Interviewer: The target is a minor capsid protein from Ligilactobacillus: MDLTEMLATKINEMQNLPYPCVINYLSENEGLAIYPVVGSATEFADWAGNLTKNIKYEIQMRGTDPQLCINTMWRIASMLDSLEKLDSKNGSYIFQDLNIDNEPSLTDADTSGHFQYTLGFSVQIYQTKGMLNNG

The starting antibody Fv, with its heavy chain (HC) and light chain (LC) each numbered sequentially, is: VH: EVQLQQSGPELVKPGASVKISCKASGYNFSIGSMHWVKQSHGKSLEWVGYTILHNGETGYNQKFKSKATLTLDNSSRTAYMELRSLTSEDSAVYYCVRTGVFPEGSYKMYWGQGTTLTVSS VL: DIKMTQSPSSMYASLGERVTITCKASQGIGKKLSWFQQKPGKSPKTLIYRADRLSDGVPSRFSGSGSGQDYSLTISSLEYEDMGIYYCLQYYDEPLTFGAGTKLELK

This is the structural model for those sequences.
């Protein structure tokens, strides 16, 4: 399932990002990362055996300019909140909806002057019985 | 709120075909699946099959595979069930049922109002 | 095909009474069971999905329970508006199959 890769690609299409968004890796000094929240997924089967899943994500940004970090994170949150479509490249899911769960906020600061900001969101996807069997 | 509006009652002769429609109102017509249920004698319920609203894929109860054809028209937000080679045993009320999770995050099951089919010589 | 055996086929009950209706599946269905209420001349209304989850807008006097092959619908305190026919449905495996119904009448 390529949902995380498609989200990262969509973020990296944004103009004027200070750092590329990397999956599951945040640099010690500065960077932008997306993480699926492990063990957070919920699922529900319909009458046809198709699954609706809700998957939680976090985006984290580190840098030395807190105003740049928070402004960048709000631009990301606004872009994600407006998202109506996010097609899978390999047909492994159908995008349904995305909701911001936690607005961007400061979650860490170190003595070396690095700030970490975090936002949380959830993605609702639909997987047909055929997609699950072919996966 | 999602509502399902079915086409009106049908009185037809044996051997004919009929096409029953089920129009969905509200957002997100691509969410979930549309199922069809036959109710005979005012009590007996049978599942006919489904159409996946996102892509039009279908599945059938083997009992109805030679009787029913399920189709979808996205532009009109309407699912169809065609019943062919009608006999008196096809006389029933037919329901469409939409299942899925809507943008509010809640799981929903909506029943149409039913379409009465009478097959009489 | 999974057979759904619903009991009783009909019953009488008094206002305020606790009512329990059962469905037995011919094999385990993993809680993929729904309960419906149908009043005369009306389409069915979903009460319970996934064996024990209450549908939106359904009064809290309704509850579902069960696992494996054995499932129950309970009305904790019967009200006049609860009269009608109750059905179970398994959606574990195709073809989807319904119970024969339980007619609930005022005593």
């Amino acid at each position: 399932m390529d949902l995380t890769e498609m989200l990262a690609t969509k973020i990296n299409e944004m103009q004027n990002l200070p750092y590329p968004c990397v999956i599951n890796y945040l640099s010690e000094n500065e960077g932008l990362a997306i993480y699926p929240v492990v063990g957070s997924a919920t699922e529900f089967a319909d009458w046809a055996g198709n699954l609706t899943k809700n998957i939680k994500y976090e985006i984290q940004m580190r840098g030395t300019d807190p105003q740049l970090c928070i402004n960048t994170m709000w631009r990301i949150a606004s872009m994600l909140d407006s998202l109506e479509k996010l097609d899978s490249k390999n047909g492994s899911y159908i995008f349904q909806d995305l909701n911001i769960d936690n607005e961007p906020s400061l979650t860490d600061a170190d003595t070396s002057g690095h700030f970490q900001y975090t936002l949380g969101f959830s993605v609702q996807i639909y997987q047909t019985k055929g997609m699950l069997n072919n996966g | 709120e999602v509502q399902l509006q079915q086409s009106g009652p049908e009185l037809v002769k044996p051997g004919a075909s009929v096409k029953i429609s089920c129009k969905a109102s509200g957002y997100n017509f691509s969410i979930g699946s549309m199922h069809w249920v036959k109710q005979s004698h005012g009590k007996s319920l049978e599942w006919v099959g489904y159409t996946i609203l996102h892509n039009g894929e279908t599945g059938y109860n083997q009992k109805f595979k030679s009787k029913a054809t399920l189709t979808l028209d996205n532009s009109s937000r309407t699912a169809y069930m065609e019943l062919r080679s009608l006999t008196s045993e096809d006389s029933a009320v037919y329901y469409c049922v939409r299942t899925g999770v809507f943008p509010e995050g809640s799981y929903k099951m909506y029943w149409g109002q039913g379409t009465t089919l009478t097959v009489s010589s | 095909d999974i057979k759904m055996t619903q009991s009783p086929s009909s019953m009488y009950a008094s206002l305020g009474e606790r009512v329990t209706i059962t469905c037995k599946a011919s094999q385990g269905i993993g809680k993929k069971l729904s309960w419906f209420q149908q009043k005369p001349g009306k389409s069915p209304k979903t009460l319970i999905y996934r064996a024990d989850r209450l549908s939106d807008g359904v009064p809290s006097r309704f509850s579902g329970s069960g696992s494996g092959q054995d499932y129950s619908l309970t009305i904790s305190s019967l009200e006049y508006e609860d009269m009608g026919i109750y059905y179970c449905l398994q959606y574990y495996d195709e073809p989807l199959t319904f119970g024969a119904g339980t007619k609930l009448e005022l005593k």

Designer: Every structure here is computer-generated, and every effect on binding is predicted from those structures rather than measured.

Interviewer: The first round is HC V97F + HC T99K + LC K32Q. What happens?

Designer: The variant is a far poorer predicted binder. In the starting design, HC Val97 and Thr99 in CDR-H3 both lie against target Trp47, while LC Lys32 grazes target Ala45. After the substitutions, the antibody cannot be placed reliably. Larger side chains may crowd the tryptophan, but no single substitution can be blamed. The starting design remains the current lead.

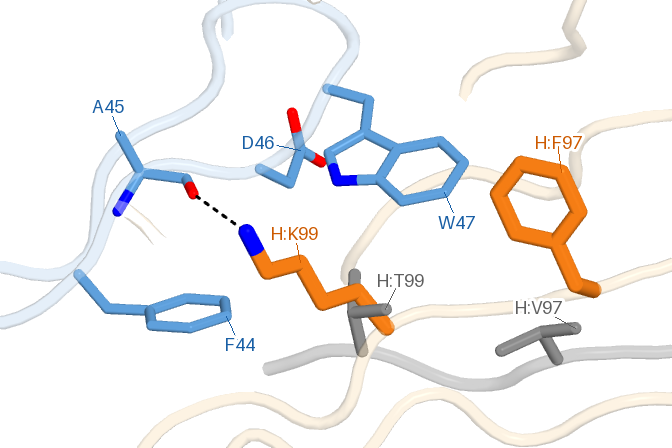
HC T99K and V97F beside target Phe44, Ala45, Asp46 and Trp47, with old side chains in gray, new ones in orange and target residues in blue. Dashes in these pictures mark polar contacts in a single prediction; the text goes by what most predictions agree on, which may be fewer bonds.

Interviewer: What about HC P103T, in CDR-H3?

Designer: That gives a far better predicted binder, which becomes the current lead. The proline only brushes target Asp97, and the threonine has no consistent contact, but the antibody shifts. HC Tyr27 gains a hydrogen bond to target Gln96, and HC Ile31 meets target Ile94 and Gln96, while HC Ile52 and Val101 leave target Thr128 and Thr52, respectively. Proline restricts the backbone, so removing it probably lets the loop settle differently.

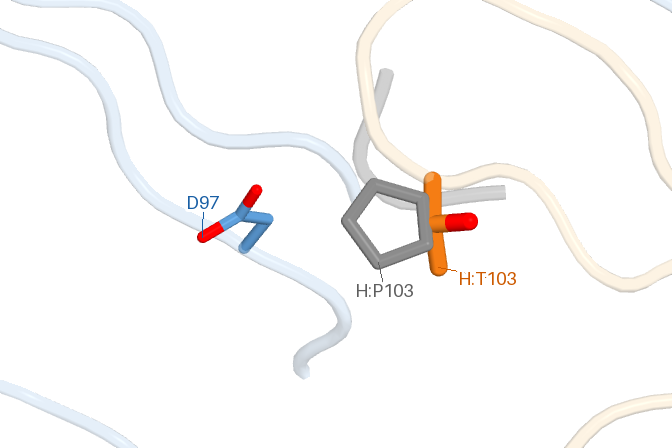
HC P103T with target Asp97.

Interviewer: How does HC S30R + HC G32V + LC Y49S fare?

Designer: It is a far poorer predicted binder, with no dependable placement. In the current lead, HC Ser30 in CDR-H1 skims target Ile94 and Tyr126, the HC Gly32 backbone hydrogen-bonds to that tyrosine, and LC framework Tyr49 rests against target Phe44. Crowding CDR-H1 or losing the aromatic contact could each be responsible.

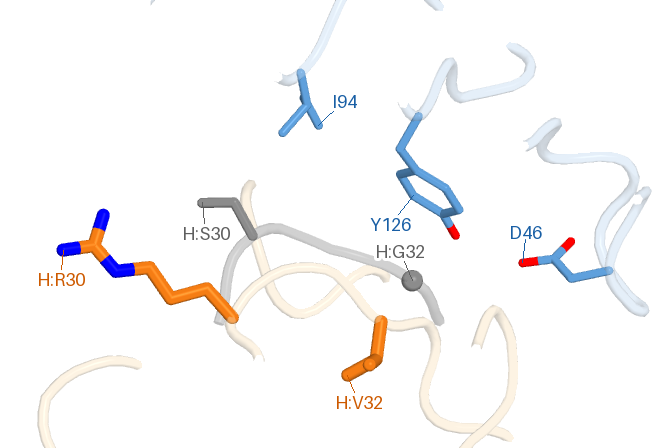
HC G32V and S30R with target Asp46, Ile94 and Tyr126.

Interviewer: And HC T99R alone?

Designer: The result is a far poorer predicted binder. HC Thr99 both touches target Trp47 and hydrogen-bonds to its backbone, whereas arginine yields no trustworthy complex. A long, charged side chain seems ill suited to the space beside that ring.

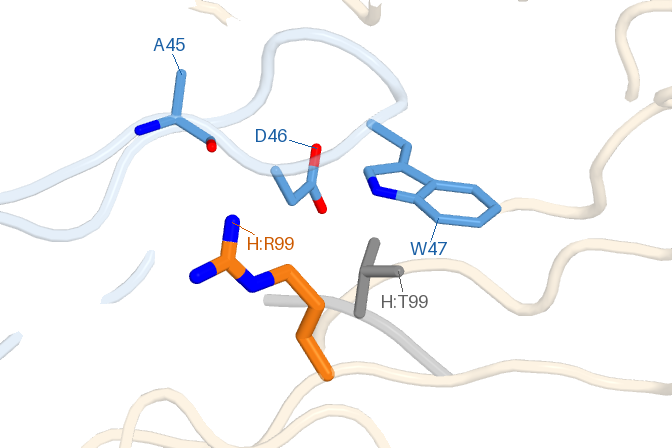
HC T99R, laid onto the earlier design's pose, with target Ala45, Asp46 and Trp47.

Interviewer: What does HC F102M do in CDR-H3?

Designer: It makes a better predicted binder and is carried forward. Both side chains contact target Phe44, Thr52 and Gln124, and the backbone hydrogen bond to target Gln96 survives. Methionine trades target Glu43 for Asn54, and HC Tyr27 loses its bond to target Gln96. A flexible hydrophobic chain may follow these strands more closely than a rigid ring.

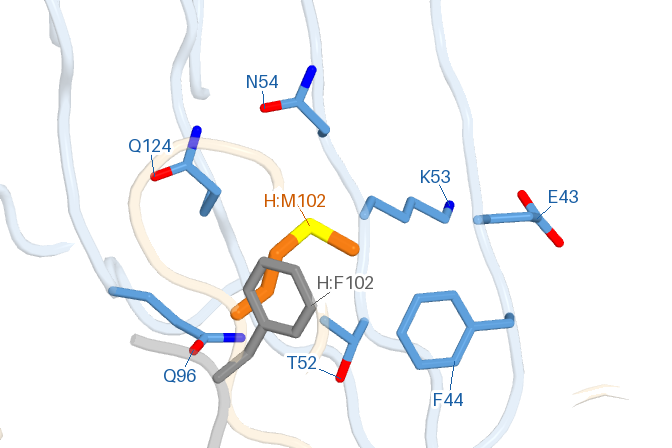
HC F102M with target Glu43, Phe44, Thr52, Lys53, Asn54, Gln96 and Gln124.

Interviewer: What comes of HC G32H?

Designer: A far poorer predicted binder, so the current lead stays. The glycine now sits just within reach of target Asp46 and Tyr126, and with histidine the binding arrangement becomes uncertain. There may be no room for a side chain, or CDR-H1 may need a backbone shape that glycine allows.

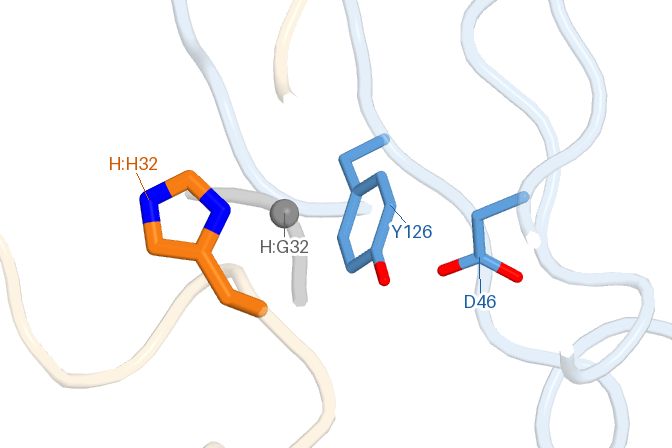
HC G32H with target Asp46 and Tyr126.

Interviewer: How about HC I31S + HC Y107L + LC E94H?

Designer: This is a better predicted binder, and all three enter the current lead. HC Ser31 gives up isoleucine's contact with target Ile94 but adds a hydrogen bond to target Gln96. HC Leu107 in CDR-H3 keeps tyrosine's contact with target Phe44 and also reaches Thr52. In CDR-L3, where LC Glu94 has no stable partner, histidine hydrogen-bonds to the target Trp47 backbone and lies against Ala48. Elsewhere, HC Thr103 meets target Asp97, and HC Gly100 loses a backbone bond to target Thr52. Each substitution plausibly improves the fit, but their contributions cannot be separated.

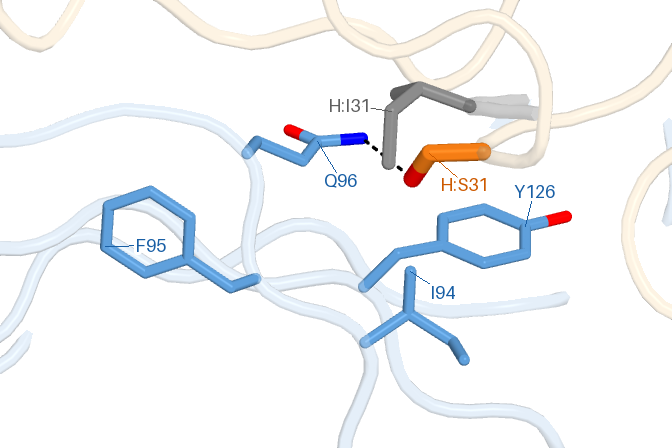
HC I31S with target Ile94, Phe95, Gln96 and Tyr126.

Interviewer: The next round is HC S33I + HC T99V + HC E104H. How does it compare?

Designer: It is a far poorer predicted binder and has no reliable docked position. In the current lead, HC Ser33 in CDR-H1 hydrogen-bonds to target Asp46, HC Thr99 to the target Trp47 backbone, and the HC Glu104 backbone to target Asn99. Isoleucine and valine lack the hydroxyls behind the first two bonds, a likely cost, though neither substitution is tested alone.

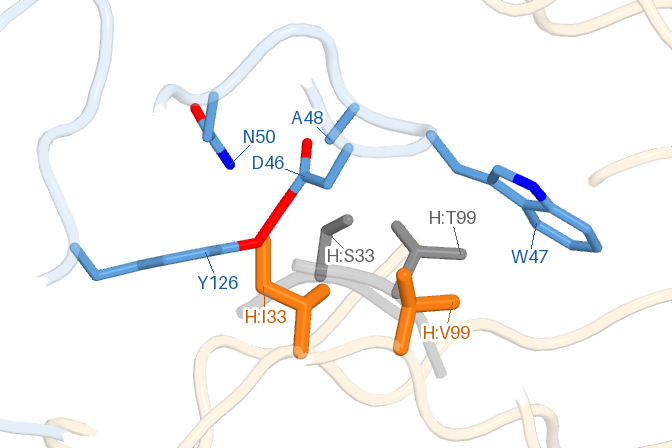
HC S33I and T99V with target Asp46, Trp47, Ala48, Asn50 and Tyr126.

Interviewer: And HC E104K?

Designer: Predicted binding is about the same, so glutamate stays. Either residue at this CDR-H3 position touches target Asn99 and bonds to it through the backbone, which may explain why reversing the charge matters so little.

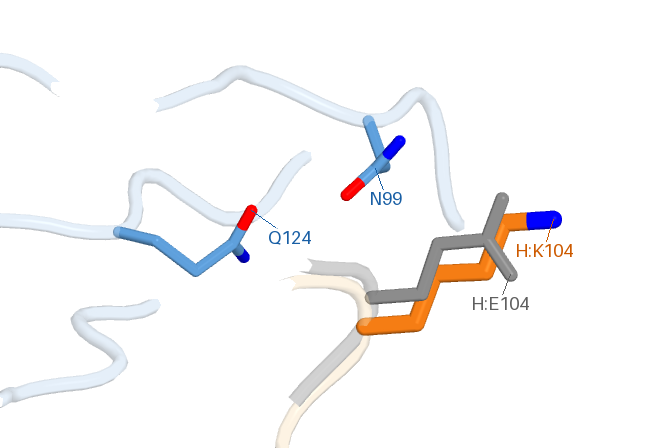
HC E104K with target Asn99 and Gln124.

Interviewer: What happens with HC T103P?

Designer: Restoring proline makes a far poorer predicted binder. It contacts target Gln124 in place of threonine's partner, Asp97, and the antibody shifts. HC Val101 gains target Phe44, Asp46 and Thr52, but HC Ser33 and Thr99 lose their hydrogen bonds to target Asp46 and Trp47, and HC His54 leaves target Met131. This supports the idea that proline here changes how the whole antibody sits. Threonine is retained.

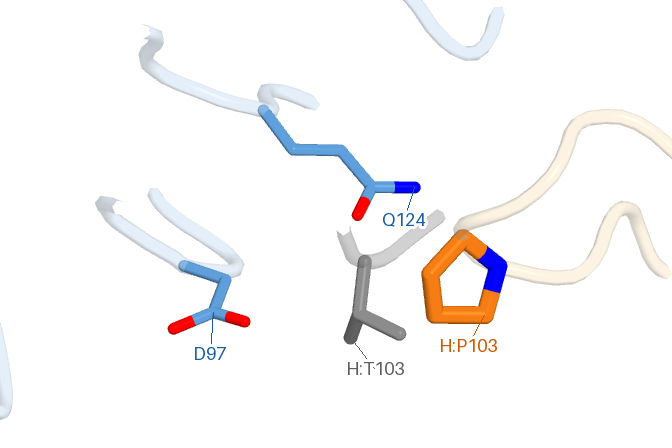
HC T103P with target Asp97 and Gln124.

Interviewer: What of HC G32V + HC H54V + LC Y91W?

Designer: Together they give a far poorer predicted binder, whose placement is unresolved. In the current lead, HC Gly32 lightly touches target Gln96 and Tyr126, HC His54 in CDR-H2 meets target Ile94 and Met131, and LC Tyr91 in CDR-L3 flanks target Trp47. Losing the glycine may be enough, given HC G32H, though a shorter side chain at HC 54 or a larger ring at LC 91 could also hurt.

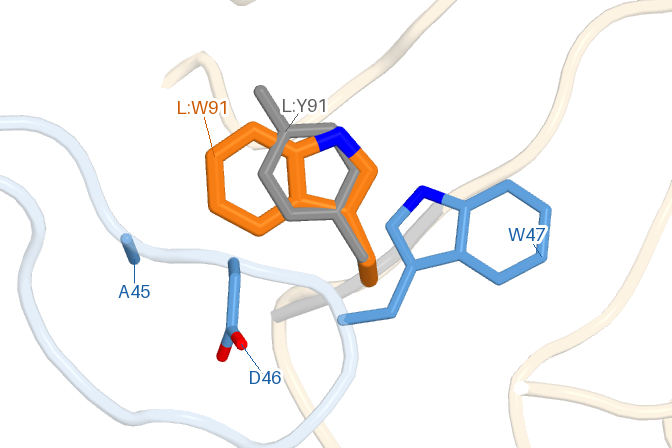
LC Y91W, laid onto the earlier design's pose, with target Ala45, Asp46 and Trp47.

Interviewer: How does HC K108R do?

Designer: It is neither a better nor a poorer predicted binder, and is not kept. Neither side chain at this CDR-H3 position steadily engages the target, and both are positively charged.

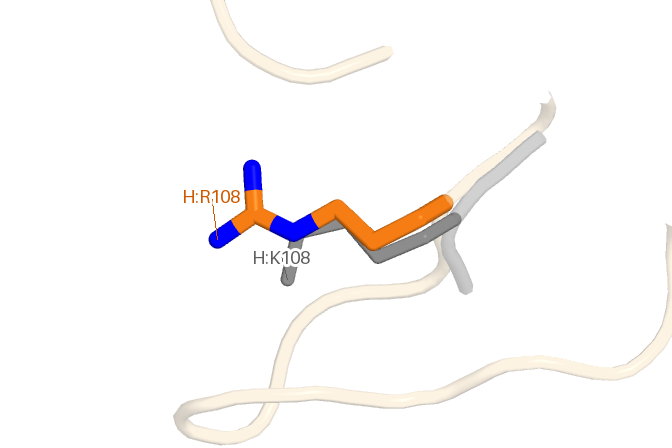
HC K108R, with no target residue close enough to be drawn.

Interviewer: And HC E57D?

Designer: Predicted binding is essentially unchanged, so the current lead stands. This shortens an acidic side chain in CDR-H2 that has no lasting target contact at either length.

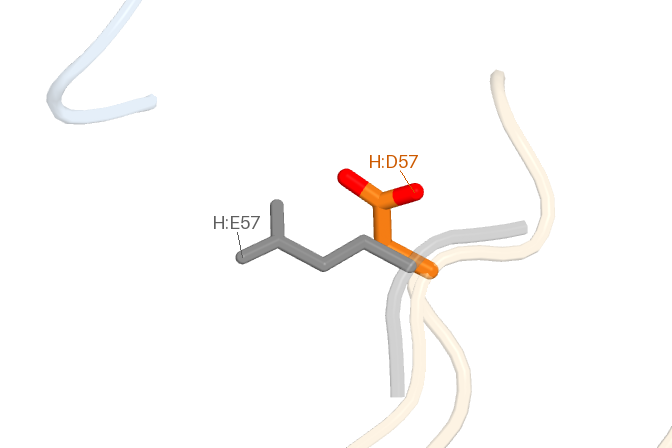
HC E57D, with no target residue near enough to show.

Interviewer: What does HC G100I bring?

Designer: A far poorer predicted binder. This CDR-H3 glycine hydrogen-bonds through its backbone to target Gln96, whereas isoleucine holds no regular contact. The antibody moves, parting HC Ser31 from target Gln96 and HC His54 from target Met131. New contacts from HC Ile52 to target Thr128, and from HC Val101 to target Phe44 and Asp46, evidently do not compensate. Glycine probably permits a close approach that a branched side chain blocks.

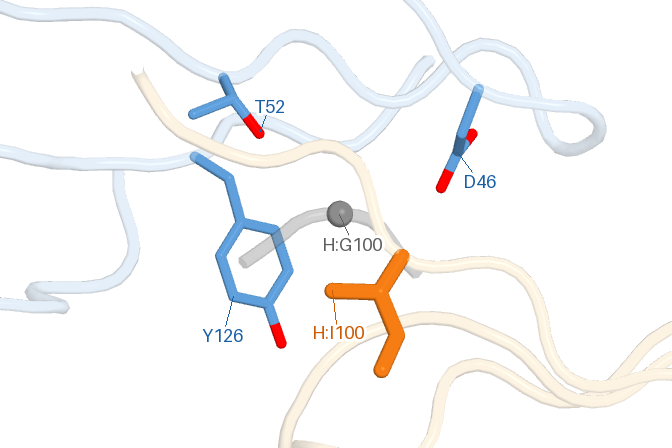
HC G100I with target Asp46, Thr52 and Tyr126.

Interviewer: How does HC S31I + HC Y50E + HC T103F turn out?

Designer: It is a poorer predicted binder and is set aside. HC Ile31 regains target Ile94 but cannot make serine's hydrogen bond to target Gln96. HC Glu50 in CDR-H2 still touches target Ala48, though it puts a charge by that nonpolar residue, and HC Phe103 still touches target Asp97. HC Gly100 recovers its backbone bond to target Thr52, but HC Glu104 loses its bond to target Asn99, and LC His94 leaves target Trp47 and Ala48. These losses may explain the decline, but cannot be assigned to one substitution.

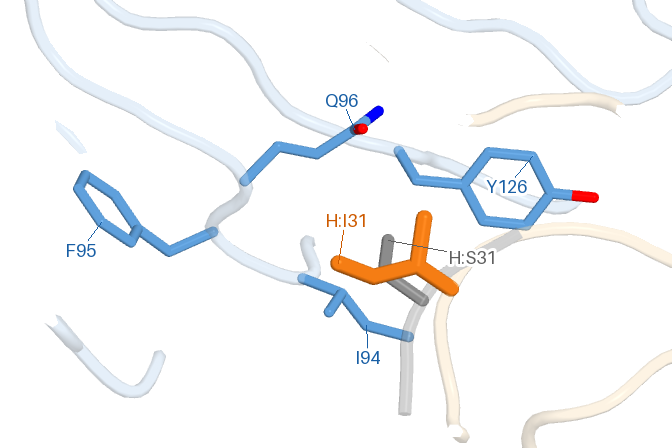
HC S31I with target Ile94, Phe95, Gln96 and Tyr126.

Interviewer: What about HC E57D + HC E104K + HC K108R?

Designer: The combination is a comparable predicted binder, so the current lead holds. HC Asp57 and Arg108, like the residues they replace, have no steady target partner. HC Lys104 keeps the contacts with target Asn99 and adds backbone bonds to target Asp97 and Gln124. The contacts do not explain why those bonds bring no gain.

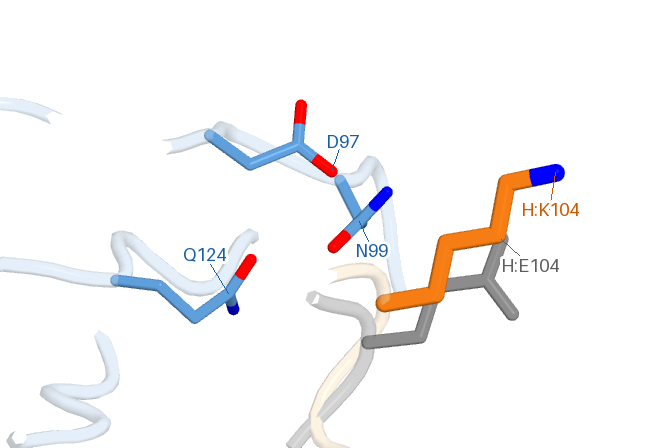
HC E104K with target Asp97, Asn99 and Gln124.

Interviewer: Which design is best overall?

Designer: The one carrying HC I31S + HC F102M + HC P103T + HC Y107L + LC E94H. It is a far better predicted binder than the start, with a confidently modelled interface.

Its sequence is: VH: EVQLQQSGPELVKPGASVKISCKASGYNFSSGSMHWVKQSHGKSLEWVGYTILHNGETGYNQKFKSKATLTLDNSSRTAYMELRSLTSEDSAVYYCVRTGVMTEGSLKMYWGQGTTLTVSS VL: DIKMTQSPSSMYASLGERVTITCKASQGIGKKLSWFQQKPGKSPKTLIYRADRLSDGVPSRFSGSGSGQDYSLTISSLEYEDMGIYYCLQYYDHPLTFGAGTKLELK

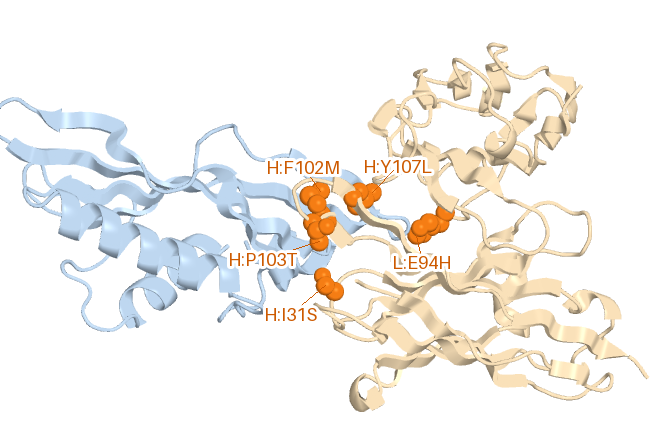
The whole final complex, with the target in pale blue, the binder in pale orange and side chains that differ from the start as orange spheres.

Interviewer: What does this target want from a binder?

Designer: The predictions favor a largely hydrophobic enclosure for target Trp47, built from HC His35, Val97, Thr99, Met109 and Trp111 and LC Phe36, Leu89, Tyr91 and Leu96. Around target Phe44 they favor a flexible, nonpolar methionine at HC 102, accompanied in the best design by HC Leu107 and LC Tyr49, Arg50 and Arg53.

The favored design also offers compact hydrogen-bonding side chains: HC Ser31 to target Gln96, HC Ser33 to target Asp46, and HC Thr99 and LC His94 to the target Trp47 backbone. The evidence for the serines, histidine and leucine at HC 107 comes only from combined substitutions.

Loop shape appears to matter greatly, since the predictions favor glycine at HC 32 and 100, and threonine over proline at HC 103. They disfavor a long, positive side chain at HC 99, and combinations that add bulk around target Trp47 or remove the nearby hydroxyls. Conservative changes at HC 57 and 108 and charge reversal at HC 104 are tolerated, but bring no predicted gain.